The target is a bacterial DUF4325 domain-containing protein, with this sequence: MHIRFSTLGKHLSTRRDGAVMREKIARGIEEKQWIELDFDGVEVISNSFADECFAKLMFDYDLPTVKSSTTFKNASPFIKAVIANSFKERLHTMHMA

The starting antibody Fv, numbered sequentially along each chain (H: marks heavy-chain residues, L: light-chain residues, and target residues have no prefix): VH: QVQLVQSGAEVKKPGSSVKVSCKTSGGTFSDSRINWVRQAPGQGPEWMGRVIIIFNYANYAQKFQGRITITADKSTSTAYMELSSLTSEDTAIYYCARGEKRAISRLREYWGQGTLVTVSS VL: QSVLTQPPSASGTPGQRVTISCSGSSSDDIFLRLNWYQHLPGTAPKLLMSSYPSRISGVPARFSGSKSGTSASLAISGLRSEDEADYYCASYLVVNDTWVFGGGTKLTVL

The two are predicted to dock like this:
Amino acid sequence: MHIRFSTLGKHLSTRRDGAVMREKIARGIEEKQWIELDFDGVEVISNSFADECFAKLMFDYDLPTVKSSTTFKNASPFIKAVIANSFKERLHTMHMA
Amino acid sequence: QVQLVQSGAEVKKPGSSVKVSCKTSGGTFSDSRINWVRQAPGQGPEWMGRVIIIFNYANYAQKFQGRITITADKSTSTAYMELSSLTSEDTAIYYCARGEKRAISRLREYWGQGTLVTVSS
Amino acid sequence: QSVLTQPPSASGTPGQRVTISCSGSSSDDIFLRLNWYQHLPGTAPKLLMSSYPSRISGVPARFSGSKSGTSASLAISGLRSEDEADYYCASYLVVNDTWVFGGGTKLTVL
């Protein structure tokens, strides 16, 4: 499965778009597909999009499952950092209990 | 083996609130999500909301926004659903249902026995 | 706009195949995870089929599901008297992060 985020434009900014794309990723995980997350043509990702699309995958799947099912392609250092931070924030909340 | 035991039936007056408890045993409580579903007489089931316990995250059906609260107490392995501003239309059997977080294995859902809430003047 | 539409009733004789449909609004962005539930009077609903049409462990193989676009079907082959129940589809509404049930289908075994 190959997901091109540039179909949403250069700026990935809304929770609505993040939720739709999360469901596509989740469906690929359930079908046991290898999922390529392609950021070619994407300039910016917001914290809200990163949380909604990627970090919230941990609501249904443990982190090892998410990592083993997905790979990031053509993501800038900025995009990688925003995504990584969104996971760190949700994991921090998990451990604060 | 996962079990869910709900609090007993309640009779409420219009305008009041009800808080239904759902005590769970078995499995890891913090890894679960607790859904709340009700069924009024002669009607189909209606999803009300859920809590994802480990992330302290709750979400509700729009119909109930503003008068429902779903919470969990990890120390007692108990989830709660509180519904305020009751009317006769809220008379129903209220169920809690526990879903497990899935990696690869089979989806399972465990249901409580139901709690009858009657709203009458 | 109805959210999920099911026929109000269905019937069959023992040994037959019965199909129960579930259709959603085409106005939704993405057709959703879909579950099927069996509901016997006086009990909680029982999950039969999950979001990827997978039969839940312990559910007889004569239950099967299919999905295409905003339409889905539950099929029961080799119909038995114990299959007489109410059947509900339920769908995940991605944008709202909510679930919704269909109106239900009362299956009578003649």

All structures and binding outcomes here are predictions, not experimental measurements.

## Mutant 1: H:R33N and H:I54M

Together, H:R33N in CDR-H1 and H:I54M in CDR-H2 were expected to enhance affinity. H:R33 had formed a salt bridge with D60 and a hydrogen bond to the F59 backbone, whereas the shorter, neutral asparagine only grazed these residues. H:M54 packed against M94, as the isoleucine had. These contacts did not explain the gain, and neither replacement could be credited alone. Both were carried forward.

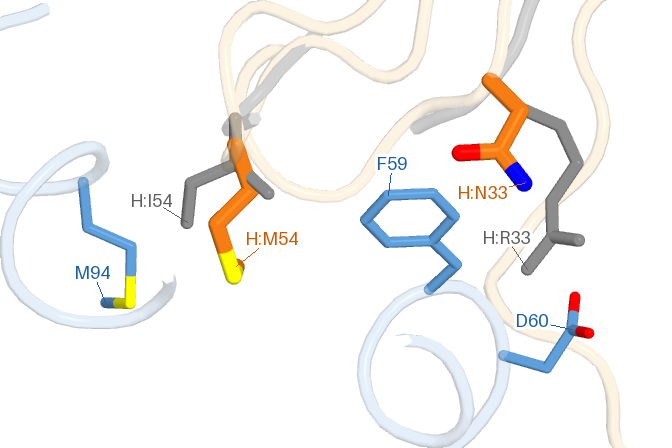
H:R33N and H:I54M near F59, D60 and M94, with old side chains gray, new ones orange and target residues blue. Only one of the repeated predictions is pictured each time, with dashes for its possible hydrogen bonds; the text follows the consensus of the predictions, so the two can differ.

## Mutant 2: H:T28S and L:V95L

Combining H:T28S in CDR-H1 with L:V95L in CDR-L3 left the ranking about level with the best design so far. Neither threonine nor serine at H:28 made lasting contact with the target. Leucine at L:95 lay against R16 just as valine had, so its extra carbon found no new partner. Neither replacement was kept.

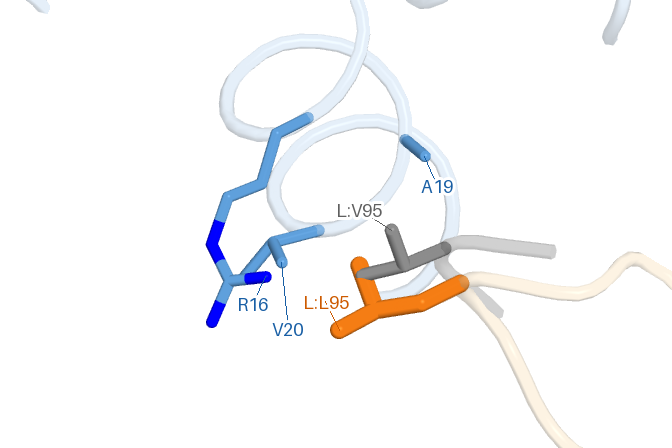
L:V95L with target residues R16, A19 and V20.

## Mutant 3: H:F55L and H:K101R

The mutant carrying H:F55L in CDR-H2 and H:K101R in CDR-H3 ranked worse and was dropped. The H:F55 ring had packed against the helical residues M58, F59, R90 and M94. Leucine kept M58 and F59 and made a backbone hydrogen bond to T93, but lost R90 and M94. H:R101 retained the lysine's packing on D60, added packing on Y61, and hydrogen-bonded to the M58 and Y61 backbones.

Elsewhere, gains such as a salt bridge from L:D29 to R16 came with the loss of the H:M54–M94, L:Y92–R22 and L:V95–R16 contacts. Poorer coverage of the hydrophobic patch may have been costly, though the two replacements' effects could not be separated.

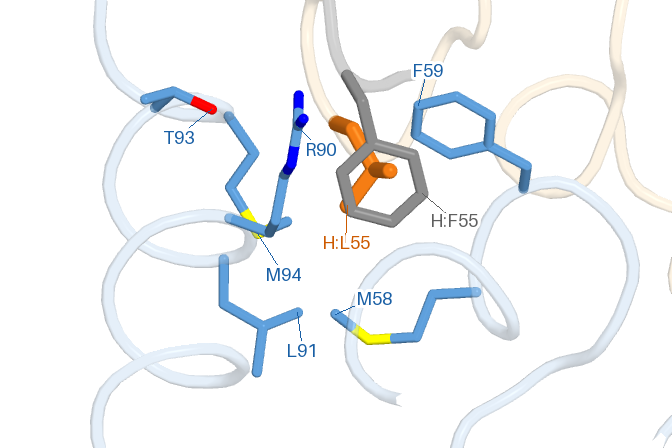
H:F55L with target residues M58, F59, R90, L91, T93 and M94.

## Mutant 4: H:M54L

No real change in affinity was predicted for H:M54L. Leucine took over the packing against M94, suggesting that this contact needed a nonpolar side chain more than methionine's particular shape. H:M54 stayed.

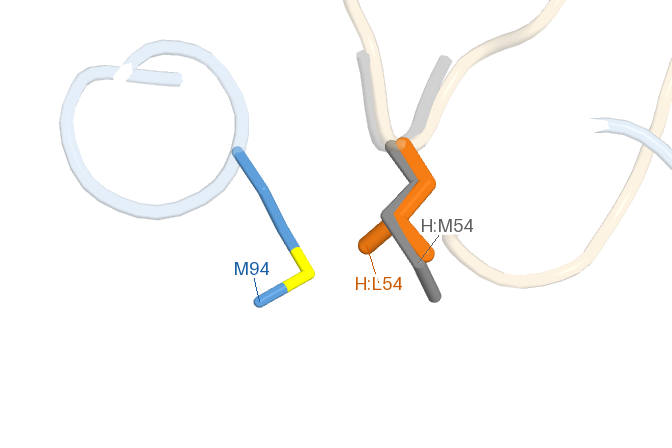
H:M54L beside target residue M94.

## Mutant 5: H:Y57F

H:Y57F, in CDR-H2, ranked about the same and was not adopted. Both rings rested against F59. The tyrosine had hydrogen-bonded to K56 in the starting design, but no longer did in the best design so far, which may be why its hydroxyl was dispensable.

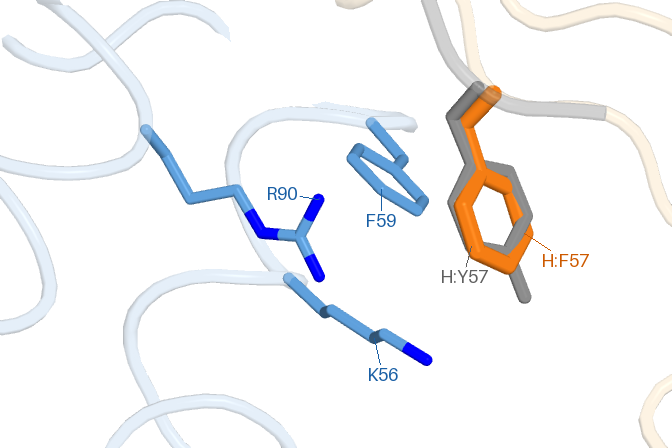
H:Y57F with target residues K56, F59 and R90.

## Mutant 6: L:D29Y

With L:D29Y in CDR-L1, expected affinity hardly moved. The aspartate had only brushed V20, and the tyrosine made no persistent contact, so the large ring apparently had nothing to bury itself against. L:D29 was retained.

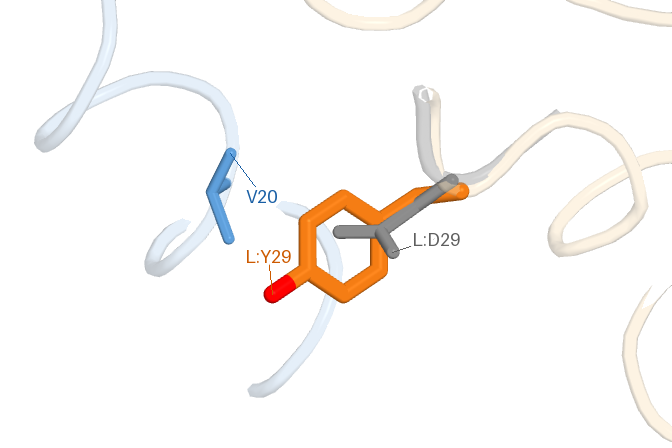
L:D29Y near target residue V20.

## Mutant 7: H:Y57R

H:Y57R was expected to reduce affinity sharply. Arginine still packed on F59, but it brought a positive charge close to K56 and R90. In the light chain, L:L32 gained contact with V20, while L:Y92 lost its hydrogen bond to R22 and L:V94 its packing on E23. Since tyrosine and phenylalanine, both neutral, had done equally well here, charge repulsion was the likely cause, perhaps compounded by loss of the ring. The replacement was discarded.

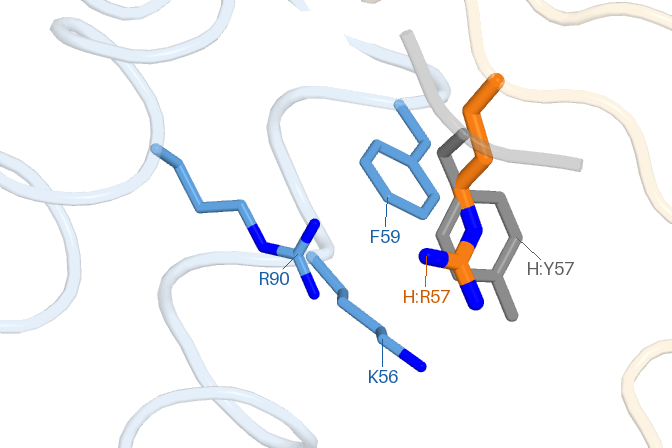
H:Y57R with target residues K56, F59 and R90.

## Mutant 8: H:I104Y

The CDR-H3 replacement H:I104Y made little difference to the ranking. Isoleucine had packed against E30, whereas tyrosine lay against I29 and K32. One contact patch seemed to have been traded for another of similar value, and H:I104 remained.

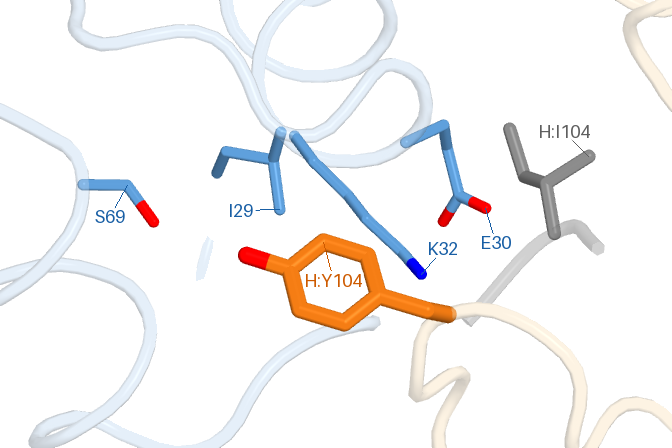
H:I104Y with I29, E30, K32 and S69, the old binder laid onto the new pose.

## Mutant 9: H:I104G

H:I104G also ranked on a par with the best design so far. Glycine gave up the packing on E30 and came only marginally into contact with E30 and Y61. As neither enlarging nor removing the side chain mattered, this position probably contributed little. Glycine was not carried forward.

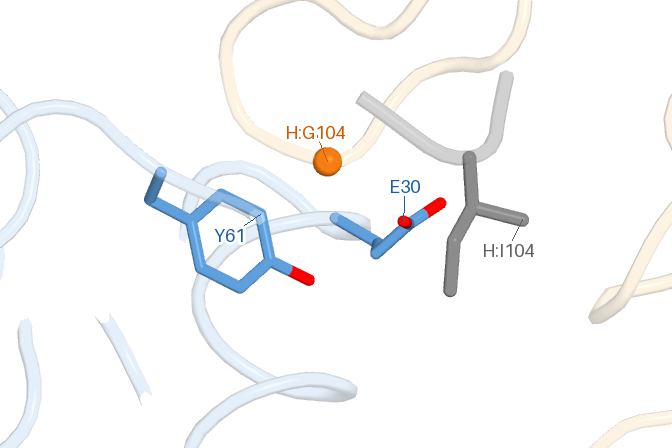
H:I104G with E30 and Y61, the old binder laid onto the new pose.

## Mutant 10: H:K101R and L:V94L

Pairing H:K101R with L:V94L in CDR-L3 was expected to reduce affinity. Where lysine had simply packed on D60, arginine packed on F59 and D60, hydrogen-bonded to the M58 and Y61 backbones, and formed a salt bridge with D62. Leucine at L:94 kept A19 but exchanged E23 for V20.

New polar contacts need not be a net gain, because polar groups must shed water to make them. That cost or the shifted packing at L:94 could have been responsible. Neither replacement was kept.

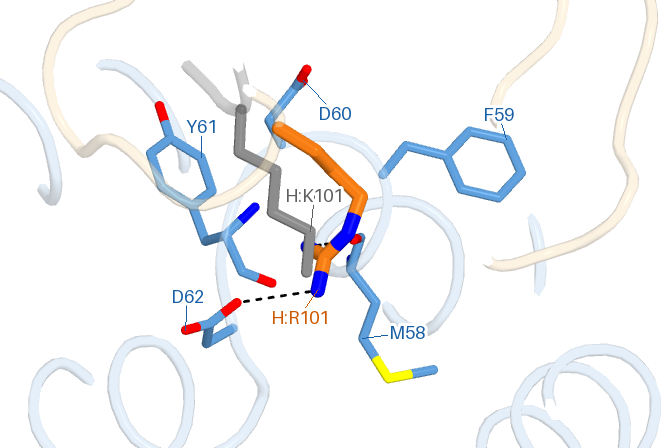
H:K101R with target residues M58, F59, D60, Y61 and D62.

## Mutant 11: H:F55L and L:D28E

H:F55L together with L:D28E in CDR-L1 ranked worse and was set aside. Leucine again reached M58 and F59 but not R90 or M94, while L:28 stayed clear of the target with either acidic side chain. L:D29 gained a salt bridge with R16, and L:D97 gained one with K56 while approaching the like-charged E52. The L:Y92–R22 and L:V95–R16 contacts disappeared.

Both mutants containing H:F55L had now fallen behind. This pointed to the broad aromatic ring as important, although the replacement was never tested alone.

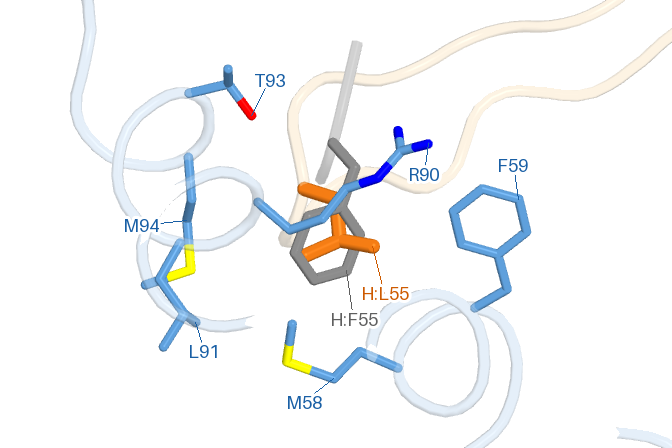
H:F55L with target residues M58, F59, R90, L91, T93 and M94.

## Mutant 12: H:I52V

An enhancement in affinity was predicted for H:I52V in CDR-H2. Valine packed against F59 just as isoleucine had, so the contacts offered no clear explanation. Being one carbon smaller, it may have fitted more easily against a target ring that H:F55 and H:Y57 also touched. This mutant became the best design so far.

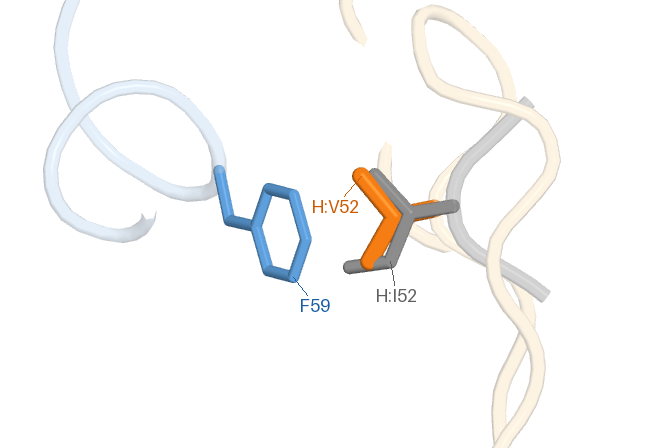
H:I52V beside target residue F59.

## Mutant 13: L:L32S

L:L32S, in CDR-L1, ranked better still and was carried forward. Leucine had only packed against E23, whereas serine both packed against it and hydrogen-bonded to it. In addition, L:R33 gained packing on E23 and L:Y52 formed a hydrogen bond to it. A small hydroxyl side chain plausibly suited the carboxylate better than a hydrocarbon did, and left room for its neighbors to close in.

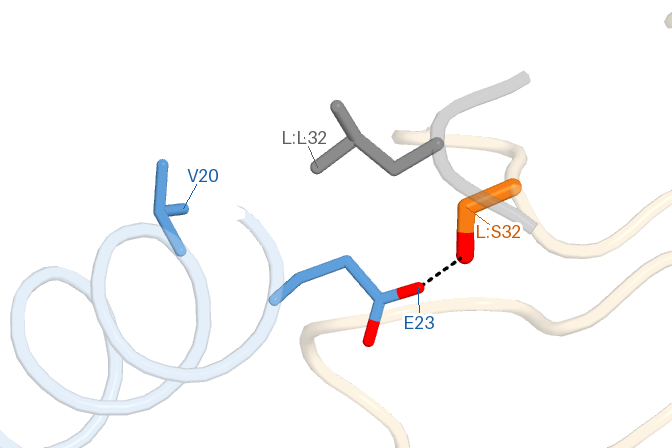
L:L32S with target residues V20 and E23.

## Mutant 14: H:A103V

Expected affinity was essentially unchanged by H:A103V in CDR-H3. Alanine had been in glancing contact with E30 and D60, and valine merely skimmed D62. The added nonpolar bulk found no real packing among these acidic residues, and H:A103 was kept.

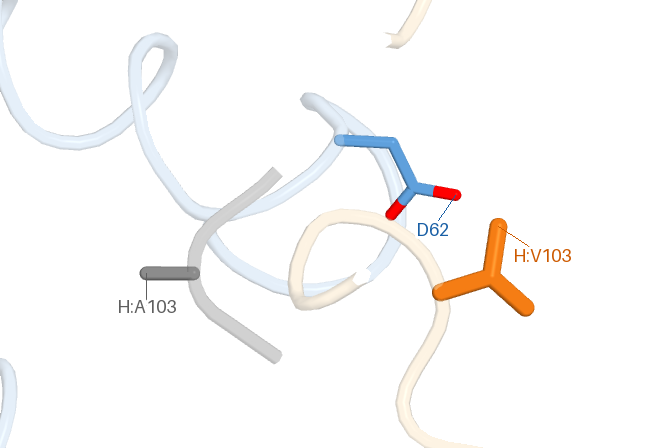
H:A103V near D62, the old binder laid onto the new pose.

## Mutant 15: H:D31N

H:D31N in CDR-H1 ranked much the same as the best design so far and was not adopted. Neither side chain engaged the target consistently, which probably explained why removing the charge had so little effect.

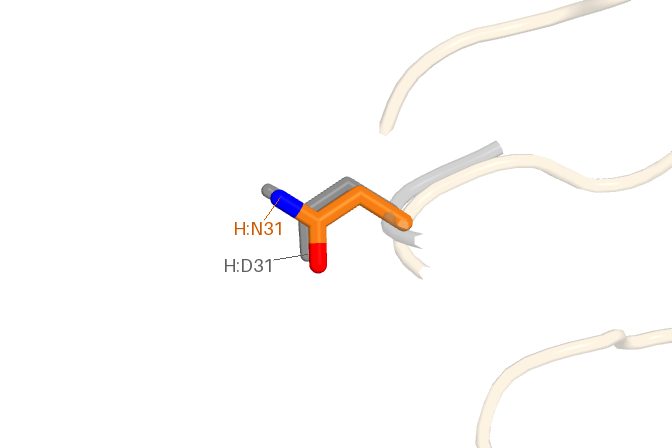
H:D31N, with no target residue close enough to be drawn.

## The final design and what the predictions favored

The best design overall was mutant 13, carrying H:R33N, H:I52V, H:I54M and L:L32S. It ranked far better than the start, and its interface was predicted with confidence.

Its sequence: VH: QVQLVQSGAEVKKPGSSVKVSCKTSGGTFSDSNINWVRQAPGQGPEWMGRVVIMFNYANYAQKFQGRITITADKSTSTAYMELSSLTSEDTAIYYCARGEKRAISRLREYWGQGTLVTVSS VL: QSVLTQPPSASGTPGQRVTISCSGSSSDDIFSRLNWYQHLPGTAPKLLMSSYPSRISGVPARFSGSKSGTSASLAISGLRSEDEADYYCASYLVVNDTWVFGGGTKLTVL

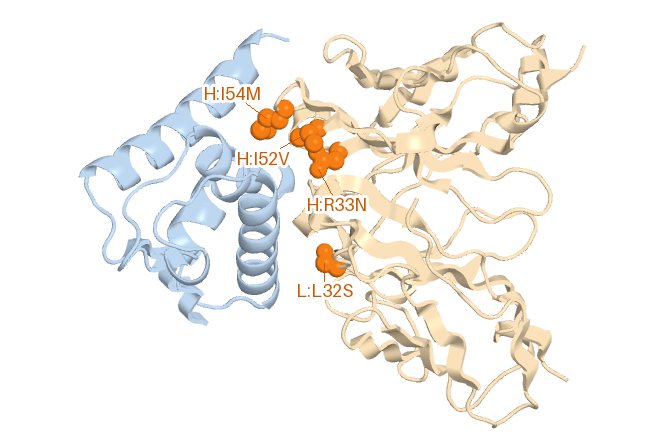
The final complex, with the target pale blue, the binder pale orange and side chains that differ from the start as orange spheres.

The heavy chain covered a largely hydrophobic patch around M58, F59, L91 and M94. There the predictions favored an aromatic ring at H:55, valine over isoleucine at H:52, methionine or leucine at H:54, and a neutral ring at H:57. In the final model, H:N33 and H:N56 added hydrogen bonds to the backbones of F59 and T93.

The light chain gathered around E23, where the predictions favored a small hydrogen-bond donor at L:32. L:Y52 also hydrogen-bonded to E23, L:R33 formed salt bridges with E23 and D60 despite lying near R22, and L:Y92 hydrogen-bonded to R22. The valines at L:94 and L:95 packed along the same helix, with no sign that larger side chains helped.

Changes at the peripheral positions H:31, H:103, H:104 and L:29 brought no predicted benefit. The clearest thing to avoid was a positive charge at H:57, beside K56 and R90. On evidence from paired replacements only, the predictions also disfavored leucine at H:55 and arginine at H:101.